# Antibody Fv replacements against Sugarcane streak virus Rep

The target is the CRESS-DNA virus Rep endonuclease domain of Replication-associated protein A from Sugarcane streak virus.

Target sequence: KHRNVNTFLTYSRCPLEPEAVGLHIWSLIAHWTPVYVLSVRETHEDGGYHIHVLAQSAKPVYTTDSGFFDIDGFHPNIQSAKSANKVRAYAMKNPVTYWERGTF

Starting Fv, numbered sequentially along each chain: VH: QVQLQQSGPRLVRPSQTLSLTCAISGDSITKDFAEWSWIRQSPSRGLEWLGRTYYISRFYNDYAVSVKSRITVNPDTSRNQFTLQLNSVTPEDTALYYCARDYFVPSPDAFDYWGQGTLVTVSS VL: QSALTQPASVSGSPGQSITISCTGTSSDIGGGYDVSWYQQHPDKAPKVLLYDNSKRPSGVSSRFSGSKSGNTASLTISGLQAEDQADYHCSSYTSDETWVFGGGTKLTVL

In silico complex, binder last:
């Protein structure tokens, strides 16, 4: 169960491009009026890639479907963010590449 | 098993600096999303959040408005601990002081571990 | 900075249900921030009782339940027991990225 205007997603060991992930999330939350989406590729300690997504919406995104944010079989950790500033700073601490849309 | 162990003097004179240490075991002070706070409790004011430190490539601090001119929270990665310094204390700073952990990405959105508490008396 | 309002004390008899309110403002509870509740016995540190308004950590009895509506959160203790005699605190995050606590409620089990 997720209900928040700030959604933080982590796709572990995900080879997808940040733009592809970000555009998909923008589309998935259209019902709640997306305001900002950041999608960041980061190298994990084990050498694999993670994708972090921060999505902000005008209305709280609500879902009880744990698979709602799945992309091509990649299942993310879904978290609410009480501090969008700290989450954005965390996602951008060491980016390989990133994509963003909207106004943070 | 995460444990927060407090230490420091229990009696401080007015105008001096109150200094307490919180040692962390079972977790790292640089753990992703973790925030390490000081909270105090007195009969007149109840529980009062004072400030925190957290790590995102470097340490950051946030402080409550009521104490921001007098407070410093110092992380120490080599000892896996963080300290509270509260300057220019008065008897109004007499309280039971706690350290505690929360996360800025909630899971859970609460202070889930607390130190044992240190009663600090400010008296001449 | 906003303060959360709790009743100073409540009482009940064993087996009864009681409810403790926690009222904030649009800067905290009313702004969509989740409420946590803490139980504190004499001479002990607070212990998280509920988080995210209503979720129980492992080991917390289902007799404890919580809800939130608008600016107000509620903790309900059903089947009151002598061991429930304690202080209860609510807390919320704020839009200024600080934490606020209620003044605390002393529960007496008669």
């Amino acid at each position: 169960k997720h209900r928040n205007v700030n959604t933080f997603l982590t796709y572990s060991r995900c080879p997808l491009e940040p733009e592809a992930v970000g555009l998909h999330i923008w589309s998935l939350i259209a019902h709640w009026t997306p305001v900002y989406v950041l999608s960041v590729r980061e190298t994990h300690e084990d050498g694999g890639y993670h994708i972090h997504v921060l999505a902000q919406s005008a209305k709280p995104v609500y879902t009880t479907d744990s698979g709602f944010f799945d992309i091509d079989g990649f299942h993310p950790n879904i978290q609410s963010a009480k501090s969008a500033n700290k989450v954005r700073a965390y996602a951008m601490k060491n980016p390989v590449t990133y994509w963003e849309r909207g106004t943070f | 098993q995460v444990q927060l162990q407090q230490s420091g003097p229990r009696l401080v004179r007015p105008s001096q600096t109150l200094s307490l240490t919180c040692a962390i075991s079972g977790d790292s002070i640089t753990k992703d999303f973790a925030e390490w706070s000081w909270i105090r409790q007195s009969p007149s004011r109840g529980l009062e959040w004072l400030g925190r430190t957290y790590y995102i490539s470097r340490f950051y601090n946030d402080y409550a408005v009521s104490v921001k001119s007098r407070i410093t929270v110092n992380p120490d990665t080599s000892r896996n601990q963080f300290t509270l310094q509260l300057n220019s204390v008065t008897p109004e700073d007499t309280a039971l002081y706690y350290c505690a952990r929360d996360y800025f990405v909630p899971s859970p959105d609460a202070f889930d571990y607390w130190g044992q508490g240190t009663l600090v008396t400010v008296s001449s | 900075q906003s303060a959360l309002t709790q009743p100073a004390s409540v009482s009940g008899s064993p087996g009864q249900s009681i409810t403790i309110s926690c009222t904030g403002t649009s800067s905290d509870i009313g702004g969509g921030y989740d409420v946590s509740w803490y139980q504190q016995h004499p001479d002990k540190a607070p212990k998280v009782l509920l988080y995210d308004n209503s979720k129980r950590p492992s080991g917390v009895s289902s007799r404890f339940s919580g809800s939130k509506s608008g600016n107000t959160a509620s903790l309900t203790i059903s089947g009151l027991q002598a061991e429930d005699q304690a202080d209860y605190h609510c807390s919320s995050y704020t839009s200024d990225e600080t934490w606020v606590f209620g003044g605390g409620t002393k529960l007496t089990v008669l």

All structures and binding effects here are computed predictions, not experimental findings.

## VL p.Gly31Asp

Introduced into the starting parent sequence, VL p.Gly31Asp produces no net change in predicted binding. Neither glycine nor aspartate makes a stable target contact from this CDR-L1 position. VL Tyr93 and Glu97 lose polar bonds to target Lys86, while VH Phe104 gains contact with target Lys82. The replacement is not kept.

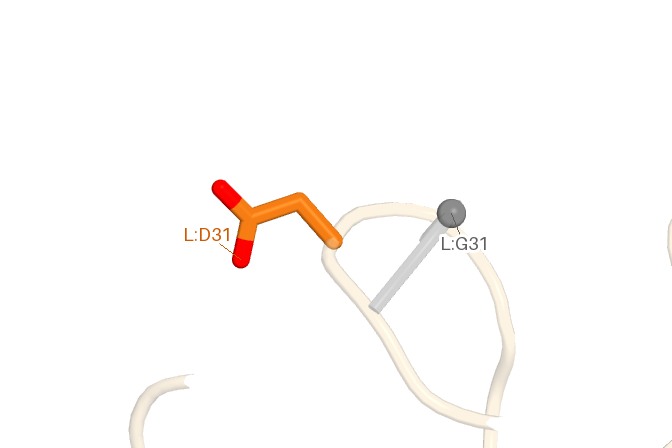
VL p.Gly31Asp, old binder overlaid on the new pose, with the old residue gray, the new orange and no target residue (otherwise blue) near enough to draw. These views use one predicted model apiece and draw its polar contacts as dashes; some don't hold up in repeat predictions, and the text doesn't count them.

## VH p.Phe104Ser

With VH p.Phe104Ser in place, the Fv is predicted to bind far worse. The CDR-H3 phenylalanine rests against Lys86 and Val87 in a target helix, and serine probably offers too little nonpolar surface to substitute. The candidate has no reliable pose from which to read new contacts, and it is dropped.

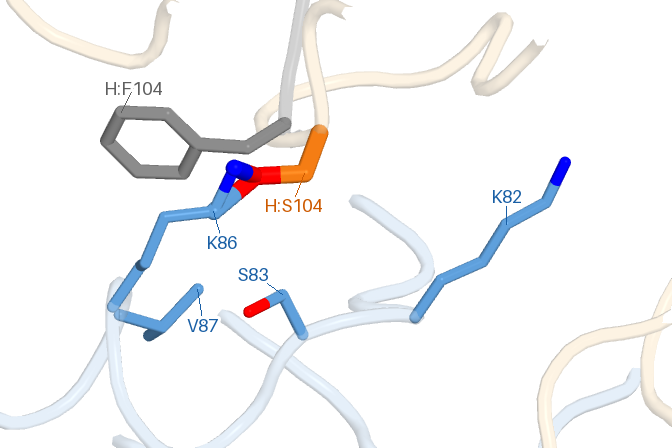
VH p.Phe104Ser with target Lys82, Ser83, Lys86 and Val87.

## VL p.Gly31Glu

Modelled target engagement with VL p.Gly31Glu is comparable to that of the parent sequence. Glycine has no lasting contact, and the longer glutamate only grazes target Pro60, which offers no complementary charge. Glycine stays.

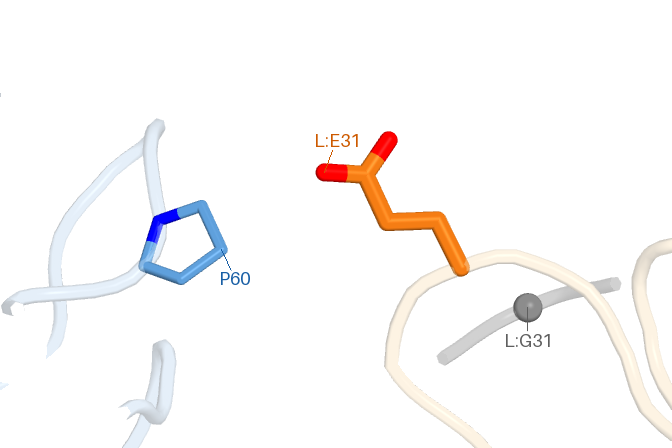
VL p.Gly31Glu with target Pro60, old binder overlaid on the new pose.

## VH p.Asp102Thr

Benchmarked against the parent sequence, VH p.Asp102Thr probably ranks lower for predicted binding. The CDR-H3 aspartate forms a salt bridge with target Lys82, whereas neutral threonine finds no stable partner. Losing that charge pair may explain the apparent decline, and aspartate is retained.

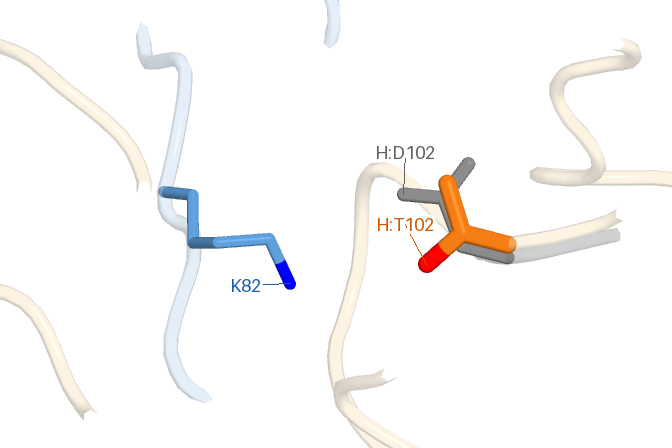
VH p.Asp102Thr with target Lys82.

## VH p.Asp109Ser

Placed in the parent sequence, VH p.Asp109Ser leaves predicted binding about the same. This CDR-H3 aspartate also pairs with target Lys82, which serine merely brushes. The bridge seems dispensable, or is offset by a new backbone hydrogen bond between VH Phe104 and the same lysine. The replacement is not adopted.

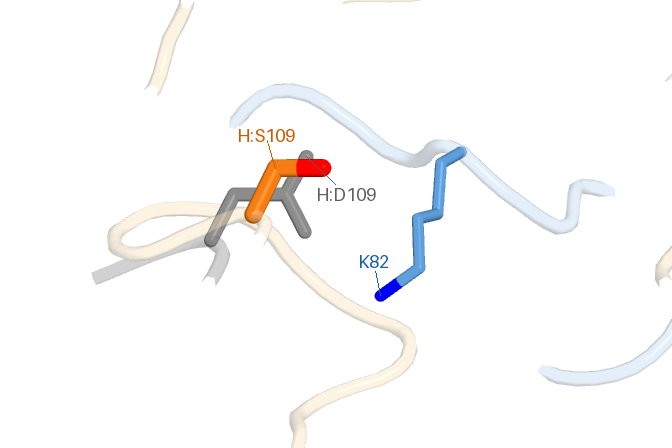
VH p.Asp109Ser with target Lys82.

## VH p.Phe104Ile

With VH p.Phe104Ile in place, the Fv is expected to bind worse. Isoleucine still lies against target Lys86 but loses phenylalanine's contact with target Val87. Hydrophobicity alone appears insufficient, and the ring's reach and flat shape may matter. Phenylalanine stays.

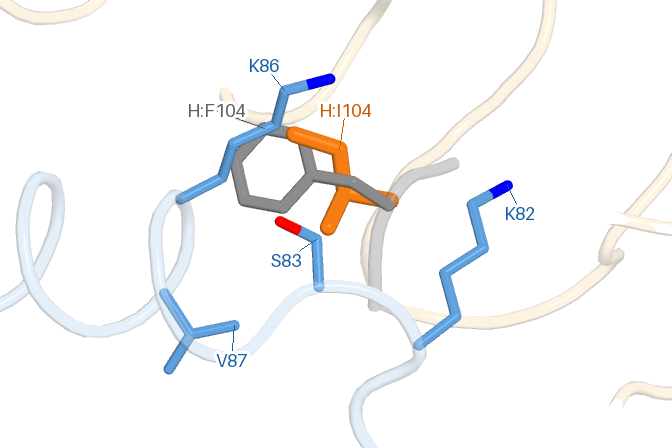
VH p.Phe104Ile with target Lys82, Ser83, Lys86 and Val87.

## VL p.Ser95Asp

Modelled engagement with VL p.Ser95Asp improves on the parent sequence. The CDR-L3 serine has no stable partner, while aspartate forms a salt bridge with Arg3 in the target's N-terminal loop. VL Tyr33 also settles against that arginine, so the benefit plausibly comes from securing another basic residue. The replacement is carried forward.

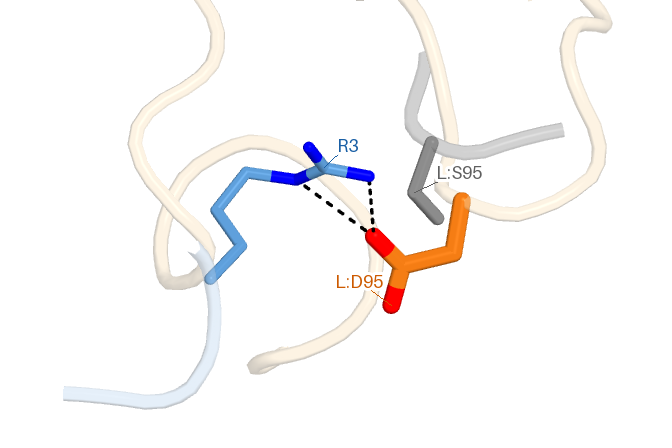
VL p.Ser95Asp with target Arg3.

## VL p.Gly31Glu + p.Glu97Thr + p.Trp99Asp

Compared with the parent sequence, VL p.Gly31Glu + p.Glu97Thr + p.Trp99Asp ranks about equally for predicted binding. VL Glu31 loses glycine's faint contact with target Arg3. In CDR-L3, Thr97 gives up hydrogen bonds to target Ser83 and Asn85 and a salt bridge to target Lys86.

VL Asp99 replaces tryptophan's packing against target Lys82 with a salt bridge, as VH Asp109 loses its own bridge there. Gains and losses may cancel, but their separate effects are unresolved. None of these replacements is kept.

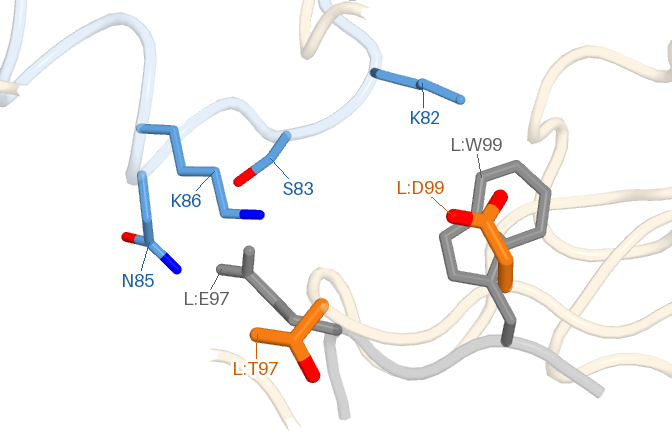
VL p.Glu97Thr + p.Trp99Asp with target Lys82, Ser83, Asn85 and Lys86.

## VL p.Trp99Gln

Introduced into the parent sequence, VL p.Trp99Gln produces a slight gain in predicted binding. Tryptophan presses against target Lys82, whereas glutamine hardly reaches it. VH Phe104 gains a backbone hydrogen bond to that lysine and VL Tyr93 meets target Ser83, although VL Glu97 loses its bridge to target Lys86. Less bulk may let the neighbours settle. Glutamine is carried forward.

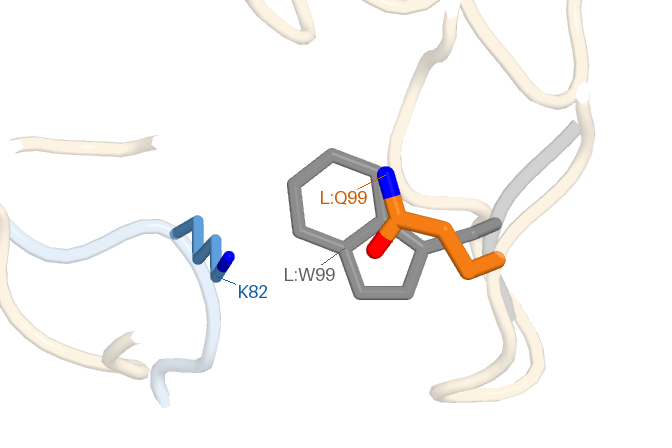
VL p.Trp99Gln with target Lys82.

## VH p.Phe104Asp + VH p.Pro106Tyr + VL p.Tyr33Asp

With VH p.Phe104Asp + VH p.Pro106Tyr + VL p.Tyr33Asp in place, predicted binding is far worse. VH Asp104 forms a salt bridge with target Lys86 and hydrogen bonds to the nearby target backbone, but lacks the ring's packing against target Val87. VH Tyr106 leans on target Gln79, which proline only skims. VL Asp33 forfeits tyrosine's packing against target Arg3 and Lys82.

The new polar bonds seemingly cannot repay the lost aromatic packing, though no single replacement can be blamed. The candidate is dropped.

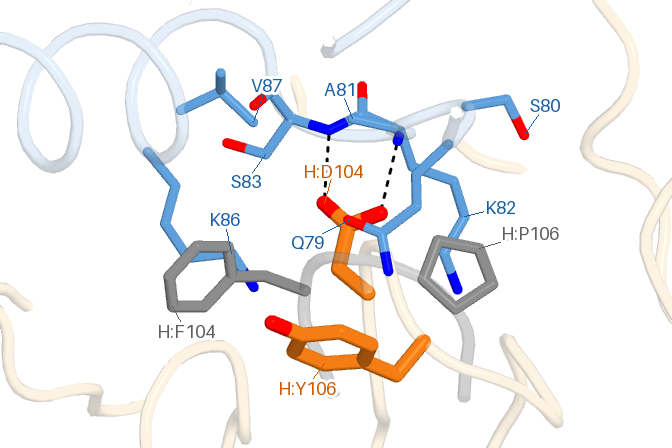
VH p.Phe104Asp + p.Pro106Tyr with target Gln79 to Ser83, Lys86 and Val87.

## VL p.Ser54Asp

Computed engagement with VL p.Ser54Asp is similar to that of the parent sequence. Neither residue holds a target contact from this CDR-L2 position, suggesting that negative charge does little without a partner. Serine stays.

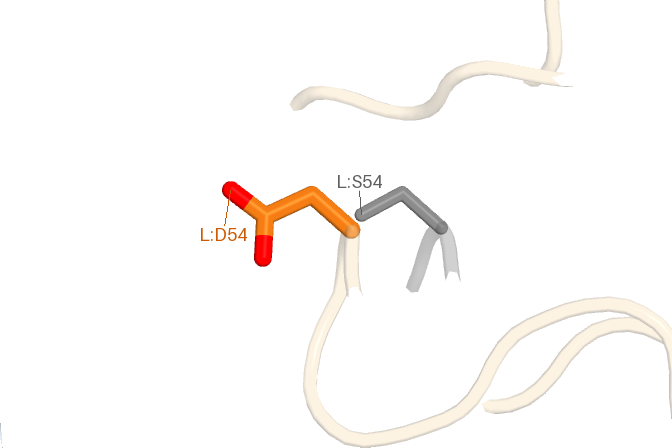
VL p.Ser54Asp, with no target residue near enough to draw.

## VL p.Glu97Thr

Benchmarked against the parent sequence, VL p.Glu97Thr ranks lower for predicted binding. Glutamate hydrogen-bonds to target Ser83 and Asn85 where a loop enters the helix. Threonine, shorter and uncharged, only brushes target Lys86. The lost bonds probably explain the cost, which the other replacements may mask in the earlier combination. Glutamate is retained.

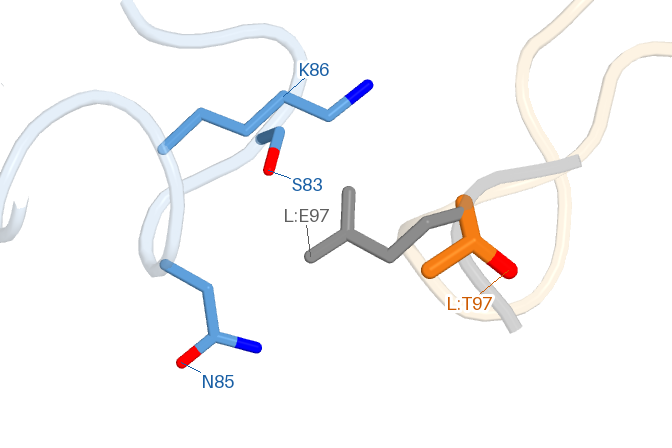
VL p.Glu97Thr with target Ser83, Asn85 and Lys86.

## VH p.Pro106Gly

Placed in the parent sequence, VH p.Pro106Gly produces a gain in predicted binding. Proline only skims target Gln79, Ser80 and Ala81, whereas glycine makes a backbone-to-backbone hydrogen bond with Ser80 in the target strand. VH Val105 also gains packing against target Val87. Glycine has the flexibility and amide hydrogen that proline lacks, either of which could help CDR-H3 fit. It is carried forward.

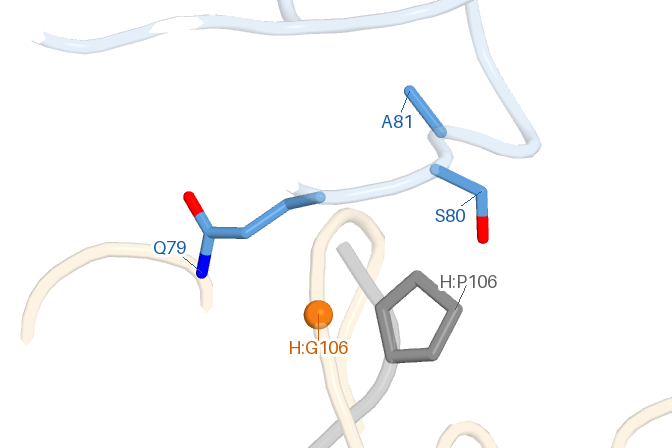
VH p.Pro106Gly with target Gln79, Ser80 and Ala81.

## VL p.Gly31Asp in the updated parent sequence

With VL p.Gly31Asp in this background, the Fv is expected to bind about the same. Glycine grazes target Arg3, and aspartate grazes target His2 and Arg3 without forming a salt bridge. Elsewhere, target Ser80 exchanges its hydrogen bond with VH Gly106 for one with VL Asp52. The parent sequence is unchanged.

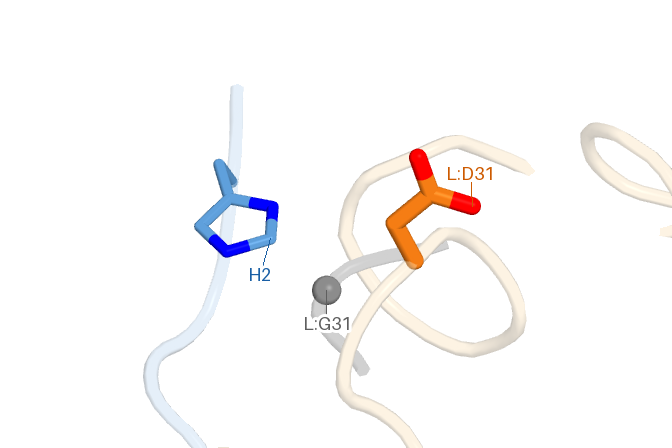
VL p.Gly31Asp with target His2, old binder overlaid on the new pose.

## VL p.Glu97Asp

Modelled engagement with VL p.Glu97Asp is comparable to that of the parent sequence. The shorter acid loses the hydrogen bond to target Asn85, but keeps the one to target Ser83 and lies against target Lys86. This may be why it is tolerated where threonine alone is not. Glutamate stays.

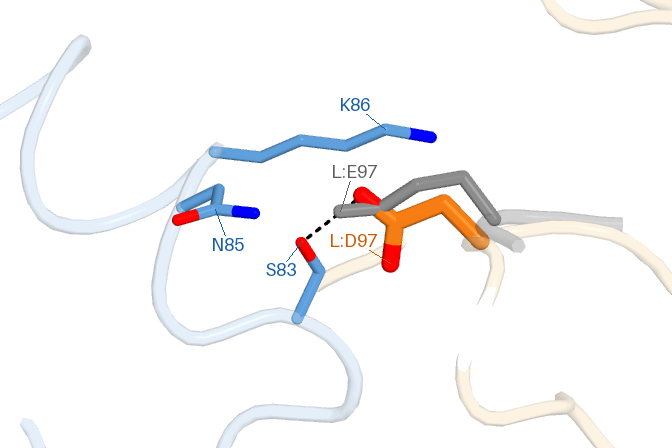
VL p.Glu97Asp with target Ser83, Asn85 and Lys86.

## VH p.Asp109Gly + VL p.Gly31Asp + VL p.Thr94Gly

Compared with the parent sequence, VH p.Asp109Gly + VL p.Gly31Asp + VL p.Thr94Gly ranks higher for predicted binding. VH Gly109 trades aspartate's packing and salt bridge with target Lys82 for a backbone hydrogen bond to it. VL Asp31 lightly touches target His2, Arg3 and Pro60. VL Gly94 just reaches target Arg3, where threonine has no stable contact.

VH Phe104 adds a backbone hydrogen bond with target Ser83 and packing against target Tyr90. The glycines may let both CDR3 loops seat better, but no replacement can be credited individually. All are kept.

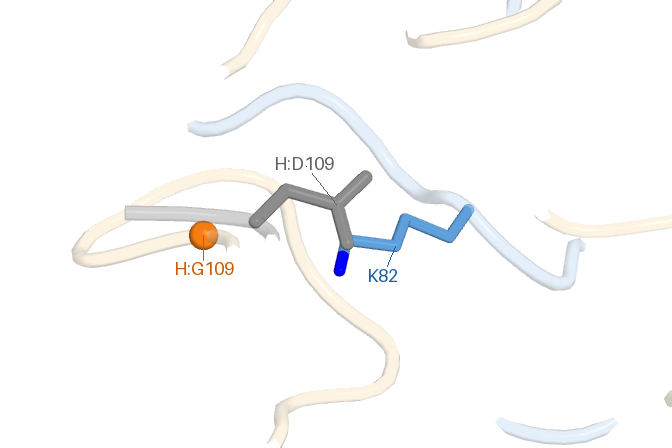
VH p.Asp109Gly with target Lys82.

## Resulting Fv

The best design carries VH p.Pro106Gly + p.Asp109Gly and VL p.Gly31Asp + p.Thr94Gly + p.Ser95Asp + p.Trp99Gln. It is predicted to bind far better than the starting Fv, with a confidently modelled interface.

Final sequence: VH: QVQLQQSGPRLVRPSQTLSLTCAISGDSITKDFAEWSWIRQSPSRGLEWLGRTYYISRFYNDYAVSVKSRITVNPDTSRNQFTLQLNSVTPEDTALYYCARDYFVGSPGAFDYWGQGTLVTVSS VL: QSALTQPASVSGSPGQSITISCTGTSSDIGDGYDVSWYQQHPDKAPKVLLYDNSKRPSGVSSRFSGSKSGNTASLTISGLQAEDQADYHCSSYGDDETQVFGGGTKLTVL

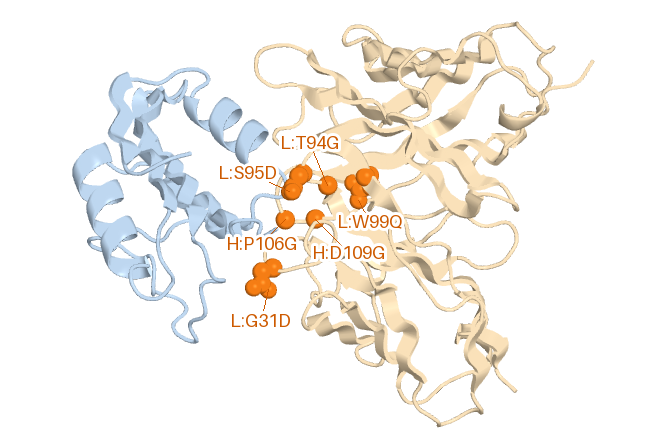
The final complex, with the target pale blue, the Fv pale orange and side chains that differ from the start as orange spheres.

## What the predictions favor

The predictions favor an aromatic ring at VH 104, against target Lys86, Val87 and Tyr90. VH Asp32, Phe33, Tyr54 and Ile56 also line this helix, although no candidate tests them.

Acids are favored where they have a definite partner: VL Asp95 with target Lys1 and Arg3, glutamate or aspartate at VL 97 with target Ser83, and probably VH Asp102 with target Lys82. Glycine is favored at VH 106 beside the target strand and, in combination, at VH 109 and VL 94. Glutamine is slightly preferred to tryptophan at VL 99.

The predictions argue against serine or isoleucine at VH 104, threonine alone at VL 97, and the combination that turns the rings at VH 104 and VL 33 into acids. Acids added alone without a firm partner, as at VL 31 and VL 54, bring no predicted gain despite the target's basic surface.